# Mutating a nanobody against a bacterial ribbon-helix-helix protein

The surface this nanobody covers combines a helical face, where hydrophobic and charged side chains sit together, with a neighbouring strand and nearby loops. It belongs to a bacterial ribbon-helix-helix domain-containing protein. All structures and binding outcomes here are computed, with none measured at the bench.

Target sequence: MGHNGALARDADPLSICRNVTVAGRRTSVRMEVVFWDGLMEICAREQIGLNEICTRIDAARKGSGLTGALRVFVLCYFRELTRRPAPVQPPVHASVQTPPALLAAALEGVIGARA

Starting nanobody (VHH, 126 residues): EVQLVESGGGVVQPGGSLRLSCAASGFIFRLSIMHWVRQAPGKGPEWVSSIFRITGFTLYADSVKGRFTISRDNSKNTLYLQMNSLRPEDTALYYCARTLYLSDDPDGPIGGLEYSSQGTLVTVSS

Predicted complex (target, then binder):
């Protein structure tokens, strides 16, 4: 479906429903547009497709609902991103470590939330 | 009513600079992913740049990377495009656009773009 350049809206809908493919199976997700926006930004930053990131989140959630896991993932990603606005490396210490990948940290947040 | 009004276009020599502005109203600007799109004479639209709402993360087409900078001022509902080192191939009508969510097909794209009808003309010639 294309866009409507002349169609004006005062506000976005509260949520939209999209089909995604998770581990080869289509599933329907209704989620708030702000979370879809966050997920799109994460996909762009991580250079990963929507279906693939949903598949990873689905694998991490185990027993909780997929939509809830997606919301937790988006939140955890951006919380972790704001905690590292600029890399800070200790000067010439014996162990210079890179921060964990943002994607991995966010997936850990999904694992913890379903407990 | 959604309005996107571009300004700042003009005629400039190669190597010159211009700063485009897009004044937005009729929607919650700070909650929107914003874009610049250009259309050269006789060609189809070409995506130029995007800026995301949450972190201000930016993306650029390869053809403009390193020369153009997208930015936004949420307090003024204004999107900007700083264009440096302009080349004749940058000559185009420049539009700002926002991501528009249309939920009439769950199998369709997550969103489309809403453009103004006018744009601002940039001409790069000696």

Numbering runs sequentially along each chain, not by an antibody scheme. Each trial mutates the parent sequence, meaning the best design so far.

## Trial 1: Gly108→Ile

Gly108, in the binder's CDR3 loop, makes a backbone hydrogen bond to target Arg18. With isoleucine here, the binder is predicted to underperform the parent sequence. No reliable pose emerges, so contacts cannot explain the loss, though a β-branched residue may strain the loop. Glycine stays.

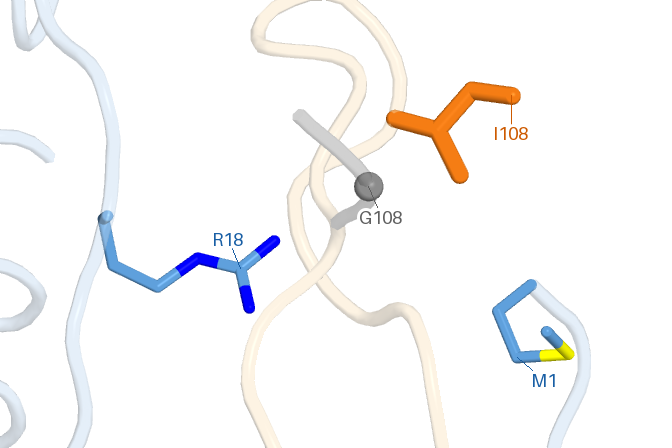
Gly108→Ile overlaid on the parent's pose near target Met1 and Arg18, with the old side chain gray, the new one orange and target residues blue. Dashes in these pictures mark polar contacts in a single prediction; the description keeps to bonds found in a majority of the models.

## Trial 2: Thr55→Arg, Ser103→Asp and Asp104→Ala

In CDR2, Thr55 hydrogen-bonds to target Glu41 and Arg45 and rests against Phe78. In CDR3, Ser103 grazes target Ile16, while Asp104 has no lasting partner. Together, the mutations severely hinder predicted binding and are dropped. The binder cannot be placed with confidence, and this trial cannot single out a cause.

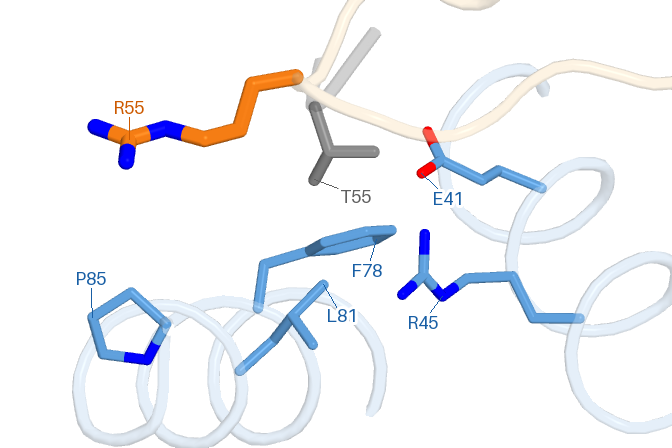
Thr55→Arg overlaid on the parent's pose near target Glu41, Arg45 and Phe78.

## Trial 3: Ser103→Asp

Ser103, with its light touch on target Ile16, now changes alone. The binder shows a predicted gain in affinity, and Asp103 joins the parent sequence.

The aspartate packs against target Ile16, hydrogen-bonds to the Cys17 backbone and forms a salt bridge with Arg30. Binder Asp104 also pairs with target Arg18. Acidic side chains probably suit this arginine-flanked strand.

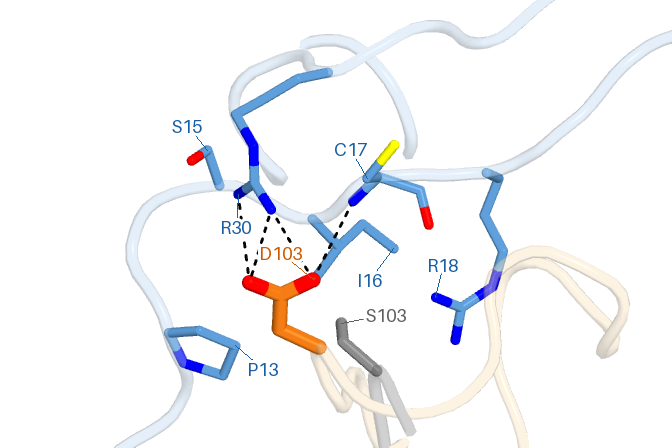
Ser103→Asp with target Ile16, Cys17, Arg18 and Arg30.

## Trial 4: Ile110→Gly

CDR3's Ile110 lies against target Arg18, Trp36, Met40 and Leu50. Following the mutation, the target is expected to be bound less well. Glycine holds no steady contact, the pose shifts, and several CDR3 contacts with the strand disappear despite a new backbone bond to target Cys17. Isoleucine probably braces the loop on this largely hydrophobic patch, and it stays.

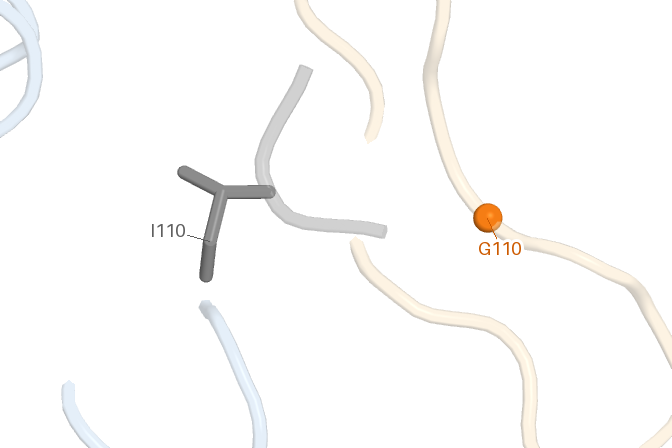
Ile110→Gly, with the parent overlaid on the new pose.

## Trial 5: Leu100→Val, Tyr101→Trp and Pro106→Val

Within CDR3, Leu100 brushes target Asp12, and Tyr101 contacts target Ile16, Val33 and Asp37, hydrogen-bonding to the last. Pro106 rests on target Arg18 and bonds backbone to backbone with Asn19. The triple mutant roughly matches the parent sequence in predicted binding and is not adopted.

Trp101 spreads over a wider patch, including target Pro13, Trp36 and Met40, and Val106 keeps the backbone bond. Losses elsewhere, including binder Asp104's salt bridge, may cancel the gains.

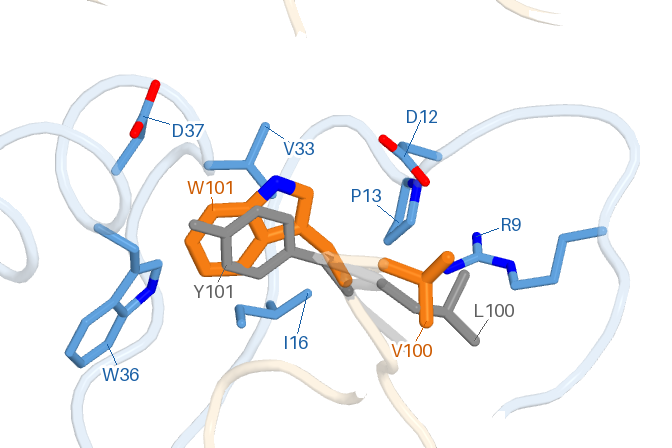
Tyr101→Trp and Leu100→Val with target Asp12, Pro13, Val33, Trp36 and Asp37.

## Trial 6: Asp107→Ser

CDR3's Asp107 hydrogen-bonds to target Asn19 and pairs with Arg26. The mutation is about neutral for modelled binding. Serine loses both interactions and the pose shifts, so the contacts do not explain the tie. Exposed polar pairs may simply contribute little in competition with water. The parent sequence keeps Asp107.

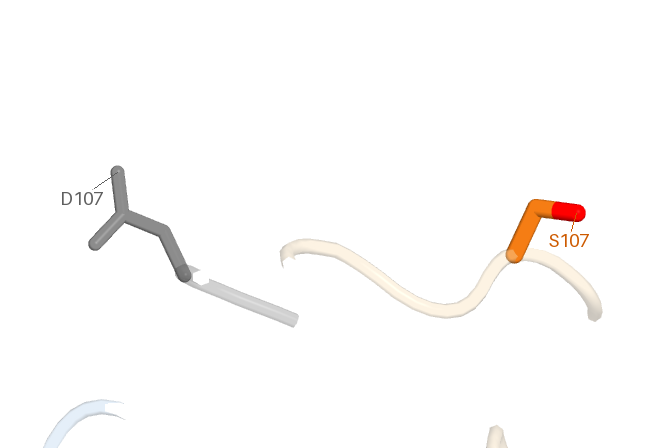
Asp107→Ser, with the parent overlaid on the new pose.

## Trial 7: Asp103→Leu

Binder Asp103 engages target Ile16, Cys17 and Arg30. After the swap, the binder shows a large loss in predicted affinity. Leucine only skims target Ser15 and Ile16, and binder Asp104 loses its salt bridge. The likely problem is that a hydrocarbon side chain cannot replace the polar bonds. Aspartate remains.

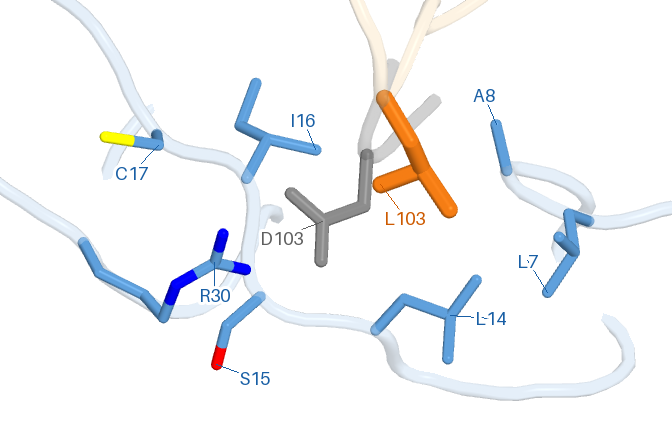
Asp103→Leu with target Ser15, Ile16, Cys17 and Arg30.

## Trial 8: Leu102→Phe

Leu102 in CDR3 holds target Arg18 through a backbone hydrogen bond. With phenylalanine, the target is predicted to be bound more weakly. The bond survives and the ring reaches target Met40, but the binder sits in a different pose. Accommodating the ring may cost more than it gains, and leucine is retained.

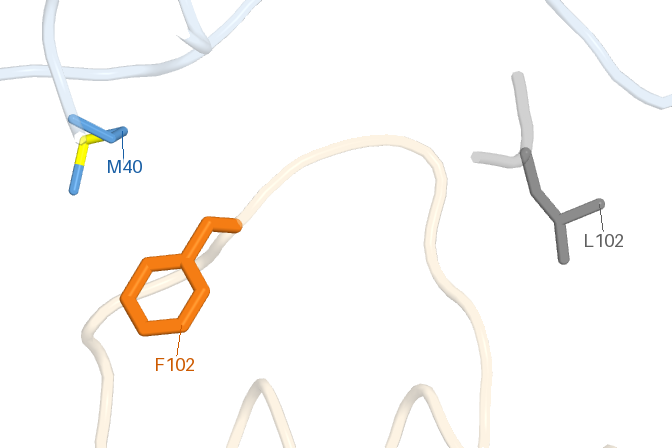
Leu102→Phe near target Met40, with the parent overlaid on the new pose.

## Trial 9: Thr55→Tyr

Binder Thr55 sits against target Glu41 and Phe78, hydrogen-bonding to the glutamate. The tyrosine variant falls far short of the parent sequence in computed binding and is discarded. There is no trustworthy pose to read, but a large ring plausibly crowds a site that fits a small hydroxyl side chain.

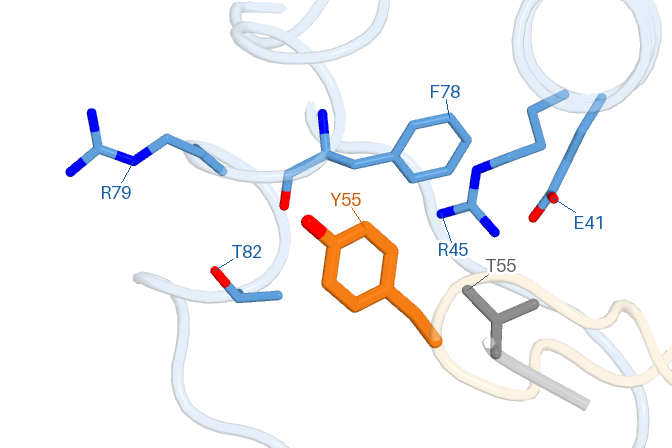
Thr55→Tyr with target Glu41, Arg45 and Phe78.

## Trial 10: Pro106→Phe

Binder Pro106 contacts target Arg18 and the Asn19 backbone. This mutation greatly hinders predicted binding. Phenylalanine finds no stable partner, the pose shifts, and binder residues 102 to 104 lose contacts with the strand. Since valine is tolerated in trial 5's combination, bulk seems a likelier cause than the loss of proline. The parent sequence stands.

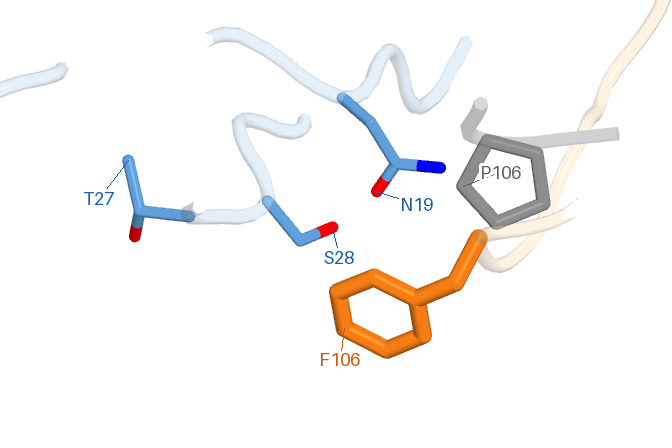
Pro106→Phe near target Asn19, Thr27 and Ser28, with the parent overlaid on the new pose.

## Trial 11: Tyr101→Leu

Binder Tyr101 spans the target's strand and helix, from Ile16 to Val33 and Asp37. After the mutation, expected affinity drops sharply. Leucine still meets target Ile16 and Val33 but loses Asp37. Given the tolerance of tryptophan in trial 5, the position probably needs aromatic size and reach. Tyrosine stays.

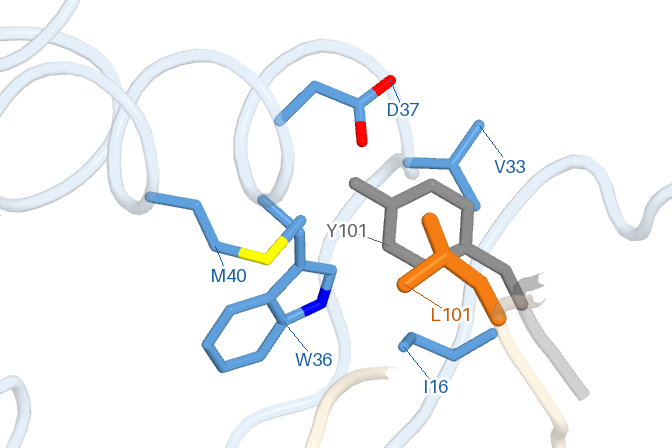
Tyr101→Leu with target Ile16, Val33, Trp36, Asp37 and Met40.

## Trial 12: Asp105→Ser

CDR3's Asp105 makes only glancing contact with target Arg18. With serine, the target is predicted to be bound far less well, so aspartate is kept. Serine grazes target Cys17 and Arg18, the pose shifts, and binder Leu102 and Asp104 lose their bonds to that arginine. The old contact hardly explains so large a loss, but the charge may help position the loop.

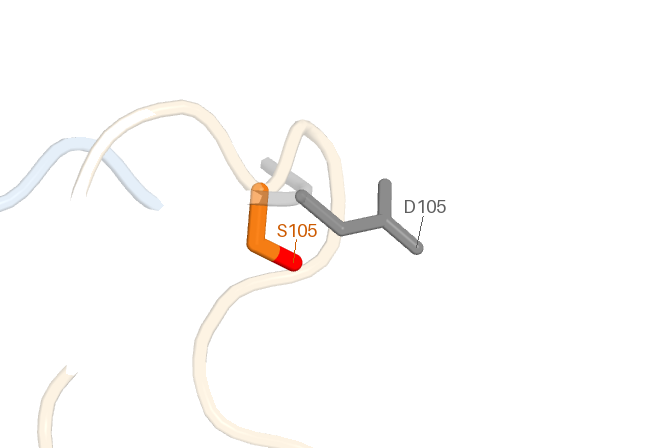
Close-up of Asp105→Ser.

## Trial 13: Arg53→Ala, Pro106→Ser and Gly108→Asn

CDR2's Arg53 lies against target Val34 and forms a salt bridge with Asp37. Binder Pro106 contacts target Arg18 and Asn19, and Gly108 brushes that arginine. This variant outperforms the parent sequence in predicted binding, and all three mutations carry forward.

In a shifted pose, the backbones of binder Ala53 and Ile54 hydrogen-bond to target Asp37. Binder Tyr101 gives up its bond to that aspartate and gains packing on target Trp36. Ser106 touches the target only lightly, and Asn108 has no steady partner. A closer fit of CDR2 to the helix may explain the gain, but no single mutation can take credit.

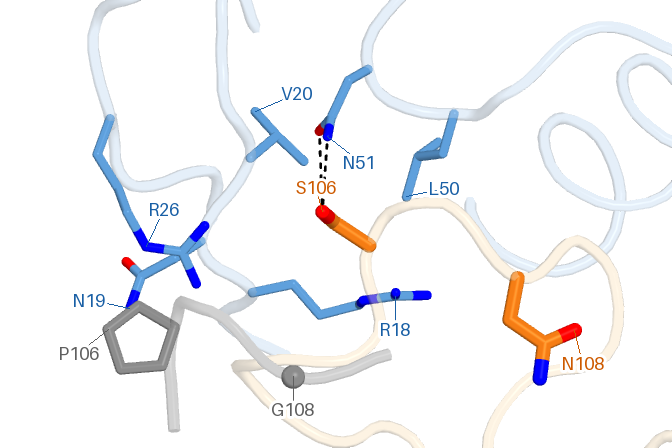
Pro106→Ser and Gly108→Asn near target Arg18, Asn19, Arg26 and Asn51, with the parent overlaid on the new pose.

## Trial 14: Leu102→Phe, Asp103→Ser and Ser106→Pro

These CDR3 residues now make light contacts: Leu102 with target Arg18, and Asp103 and Ser106 around target Asn19 and Arg26. The combination hinders modelled binding and is dropped.

Phe102 packs against target Arg18, Trp36, Asp37 and Met40, while the pose shifts and binder Tyr101 loses target Ile16, Trp36 and Met40. The rings may compete for one patch, although the other mutations could also contribute.

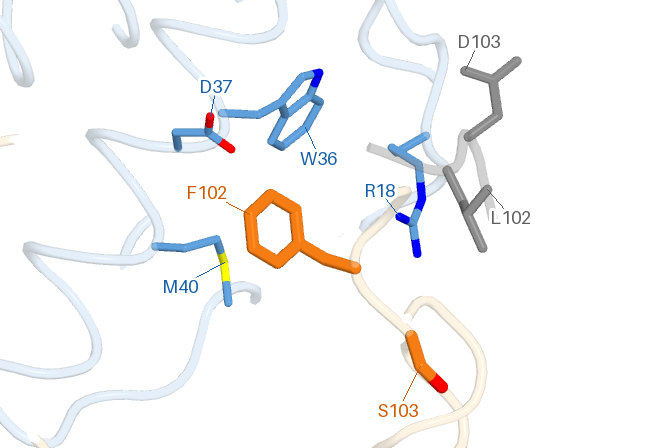
Leu102→Phe and Asp103→Ser near target Arg18, Trp36, Asp37 and Met40, with the parent overlaid on the new pose.

## Trial 15: Leu102→Glu

Binder Leu102 again starts in light contact with target Arg18. After the change to glutamate, the binder loses predicted affinity. No salt bridge to the arginine forms: Glu102 merely skims target Ile16, and the shifted pose breaks binder Ala53's bond to target Asp37. Leucine stays, and may seat the loop better than either a charge or a ring.

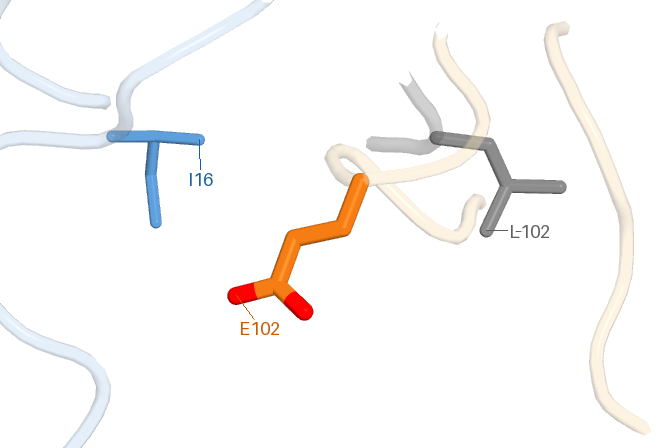
Leu102→Glu near target Ile16, with the parent overlaid on the new pose.

## Trial 16: Phe52→Trp

CDR2's Phe52 covers Met40, Glu41 and Ala44 on the target helix. With tryptophan, the target is expected to be bound better, and Trp52 enters the parent sequence.

The indole keeps those partners and extends to target Asp37, probably covering the helix more fully. Binder Asp103 also gains a bond to the target's Asn19 backbone, though binder Leu59 loses contact with target Ala44.

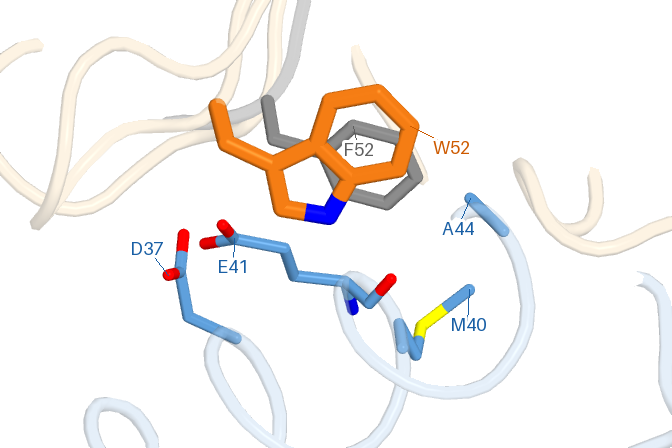
Phe52→Trp with target Asp37, Met40, Glu41 and Ala44.

## Trial 17: Asp103→Asn

Binder Asp103 now hydrogen-bonds to both the backbone and side chain of target Asn19. The asparagine variant roughly matches the parent sequence in computed binding. Its amide keeps both bonds, suggesting that hydrogen bonding matters more than charge in this pose. Binder Tyr101 and Leu102 lose contacts with target Arg18, and the mutation is not adopted.

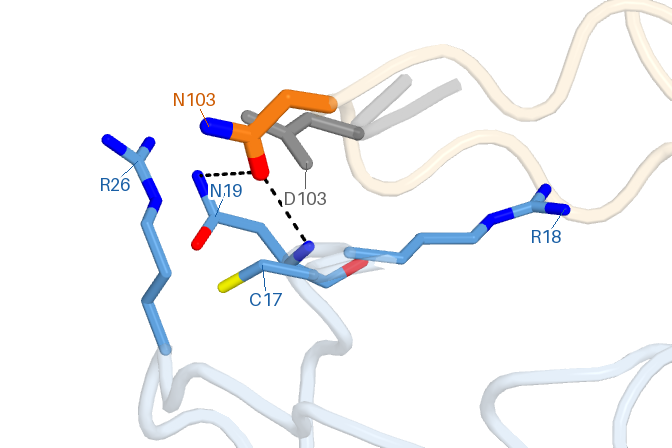
Asp103→Asn with target Cys17, Arg18, Asn19 and Arg26.

## Trial 18: Ile54→Lys

CDR2's Ile54 nestles against target Val34 and Asp37, bonding to the latter through its backbone. Lysine severely hinders predicted binding and is discarded. Despite the nearby acid, it finds no lasting contact, and binder Leu31, Ile33 and Ala53 lose helix contacts as the pose shifts. Compact hydrophobic packing seems more useful here than an opposite charge.

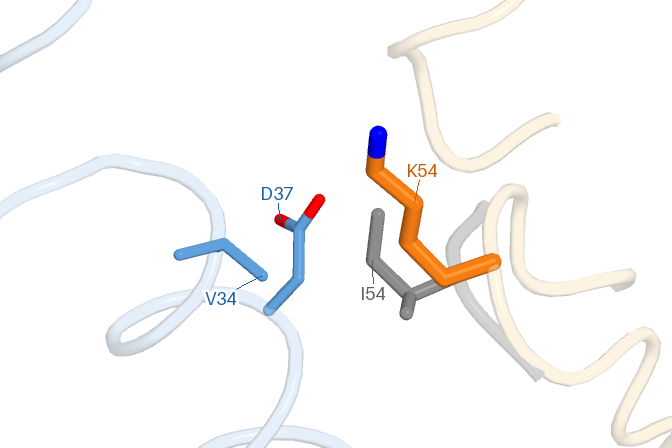
Ile54→Lys with target Val34 and Asp37.

## The resulting design

The best design comes from trial 16 and carries Phe52→Trp, Arg53→Ala, Ser103→Asp, Pro106→Ser and Gly108→Asn. It is predicted to bind far better than the starting nanobody, with a confidently modelled interface.

Final sequence: EVQLVESGGGVVQPGGSLRLSCAASGFIFRLSIMHWVRQAPGKGPEWVSSIWAITGFTLYADSVKGRFTISRDNSKNTLYLQMNSLRPEDTALYYCARTLYLDDDSDNPIGGLEYSSQGTLVTVSS

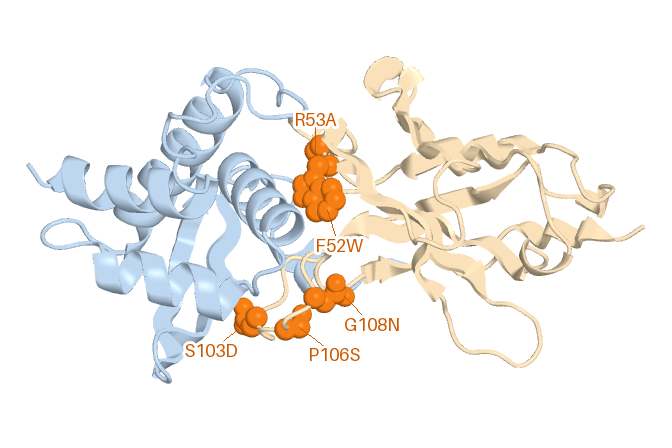
The final complex, with the target pale blue, the binder pale orange and side chains that differ from the start as orange spheres.

## What this target wants from a binder

Along the target helix from Val33 to Arg45, the predictions favor a close-fitting CDR2. That means a broad aromatic at binder position 52, a hydrophobic isoleucine at 54 and a small hydrogen-bonding threonine at 55. Alanine works at 53, where the backbone meets target Asp37, although it is only tested in combination.

In CDR3, the predictions favor a large aromatic at 101 to bridge helix and strand, leucine at 102, and aspartate or asparagine at 103 to bond with target Asn19. They also favor keeping Ile110 and Asp105, the latter pairing with target Arg26 in the final model.

The changes to avoid, by these predictions, are bulky residues at binder position 55, phenylalanine at 102 or 106, leucine at 101 or 103, and isoleucine at 108. A nearby opposite charge is not enough to justify a mutation either: both Lys54 and Glu102 shift the binder's pose and lower its predicted affinity.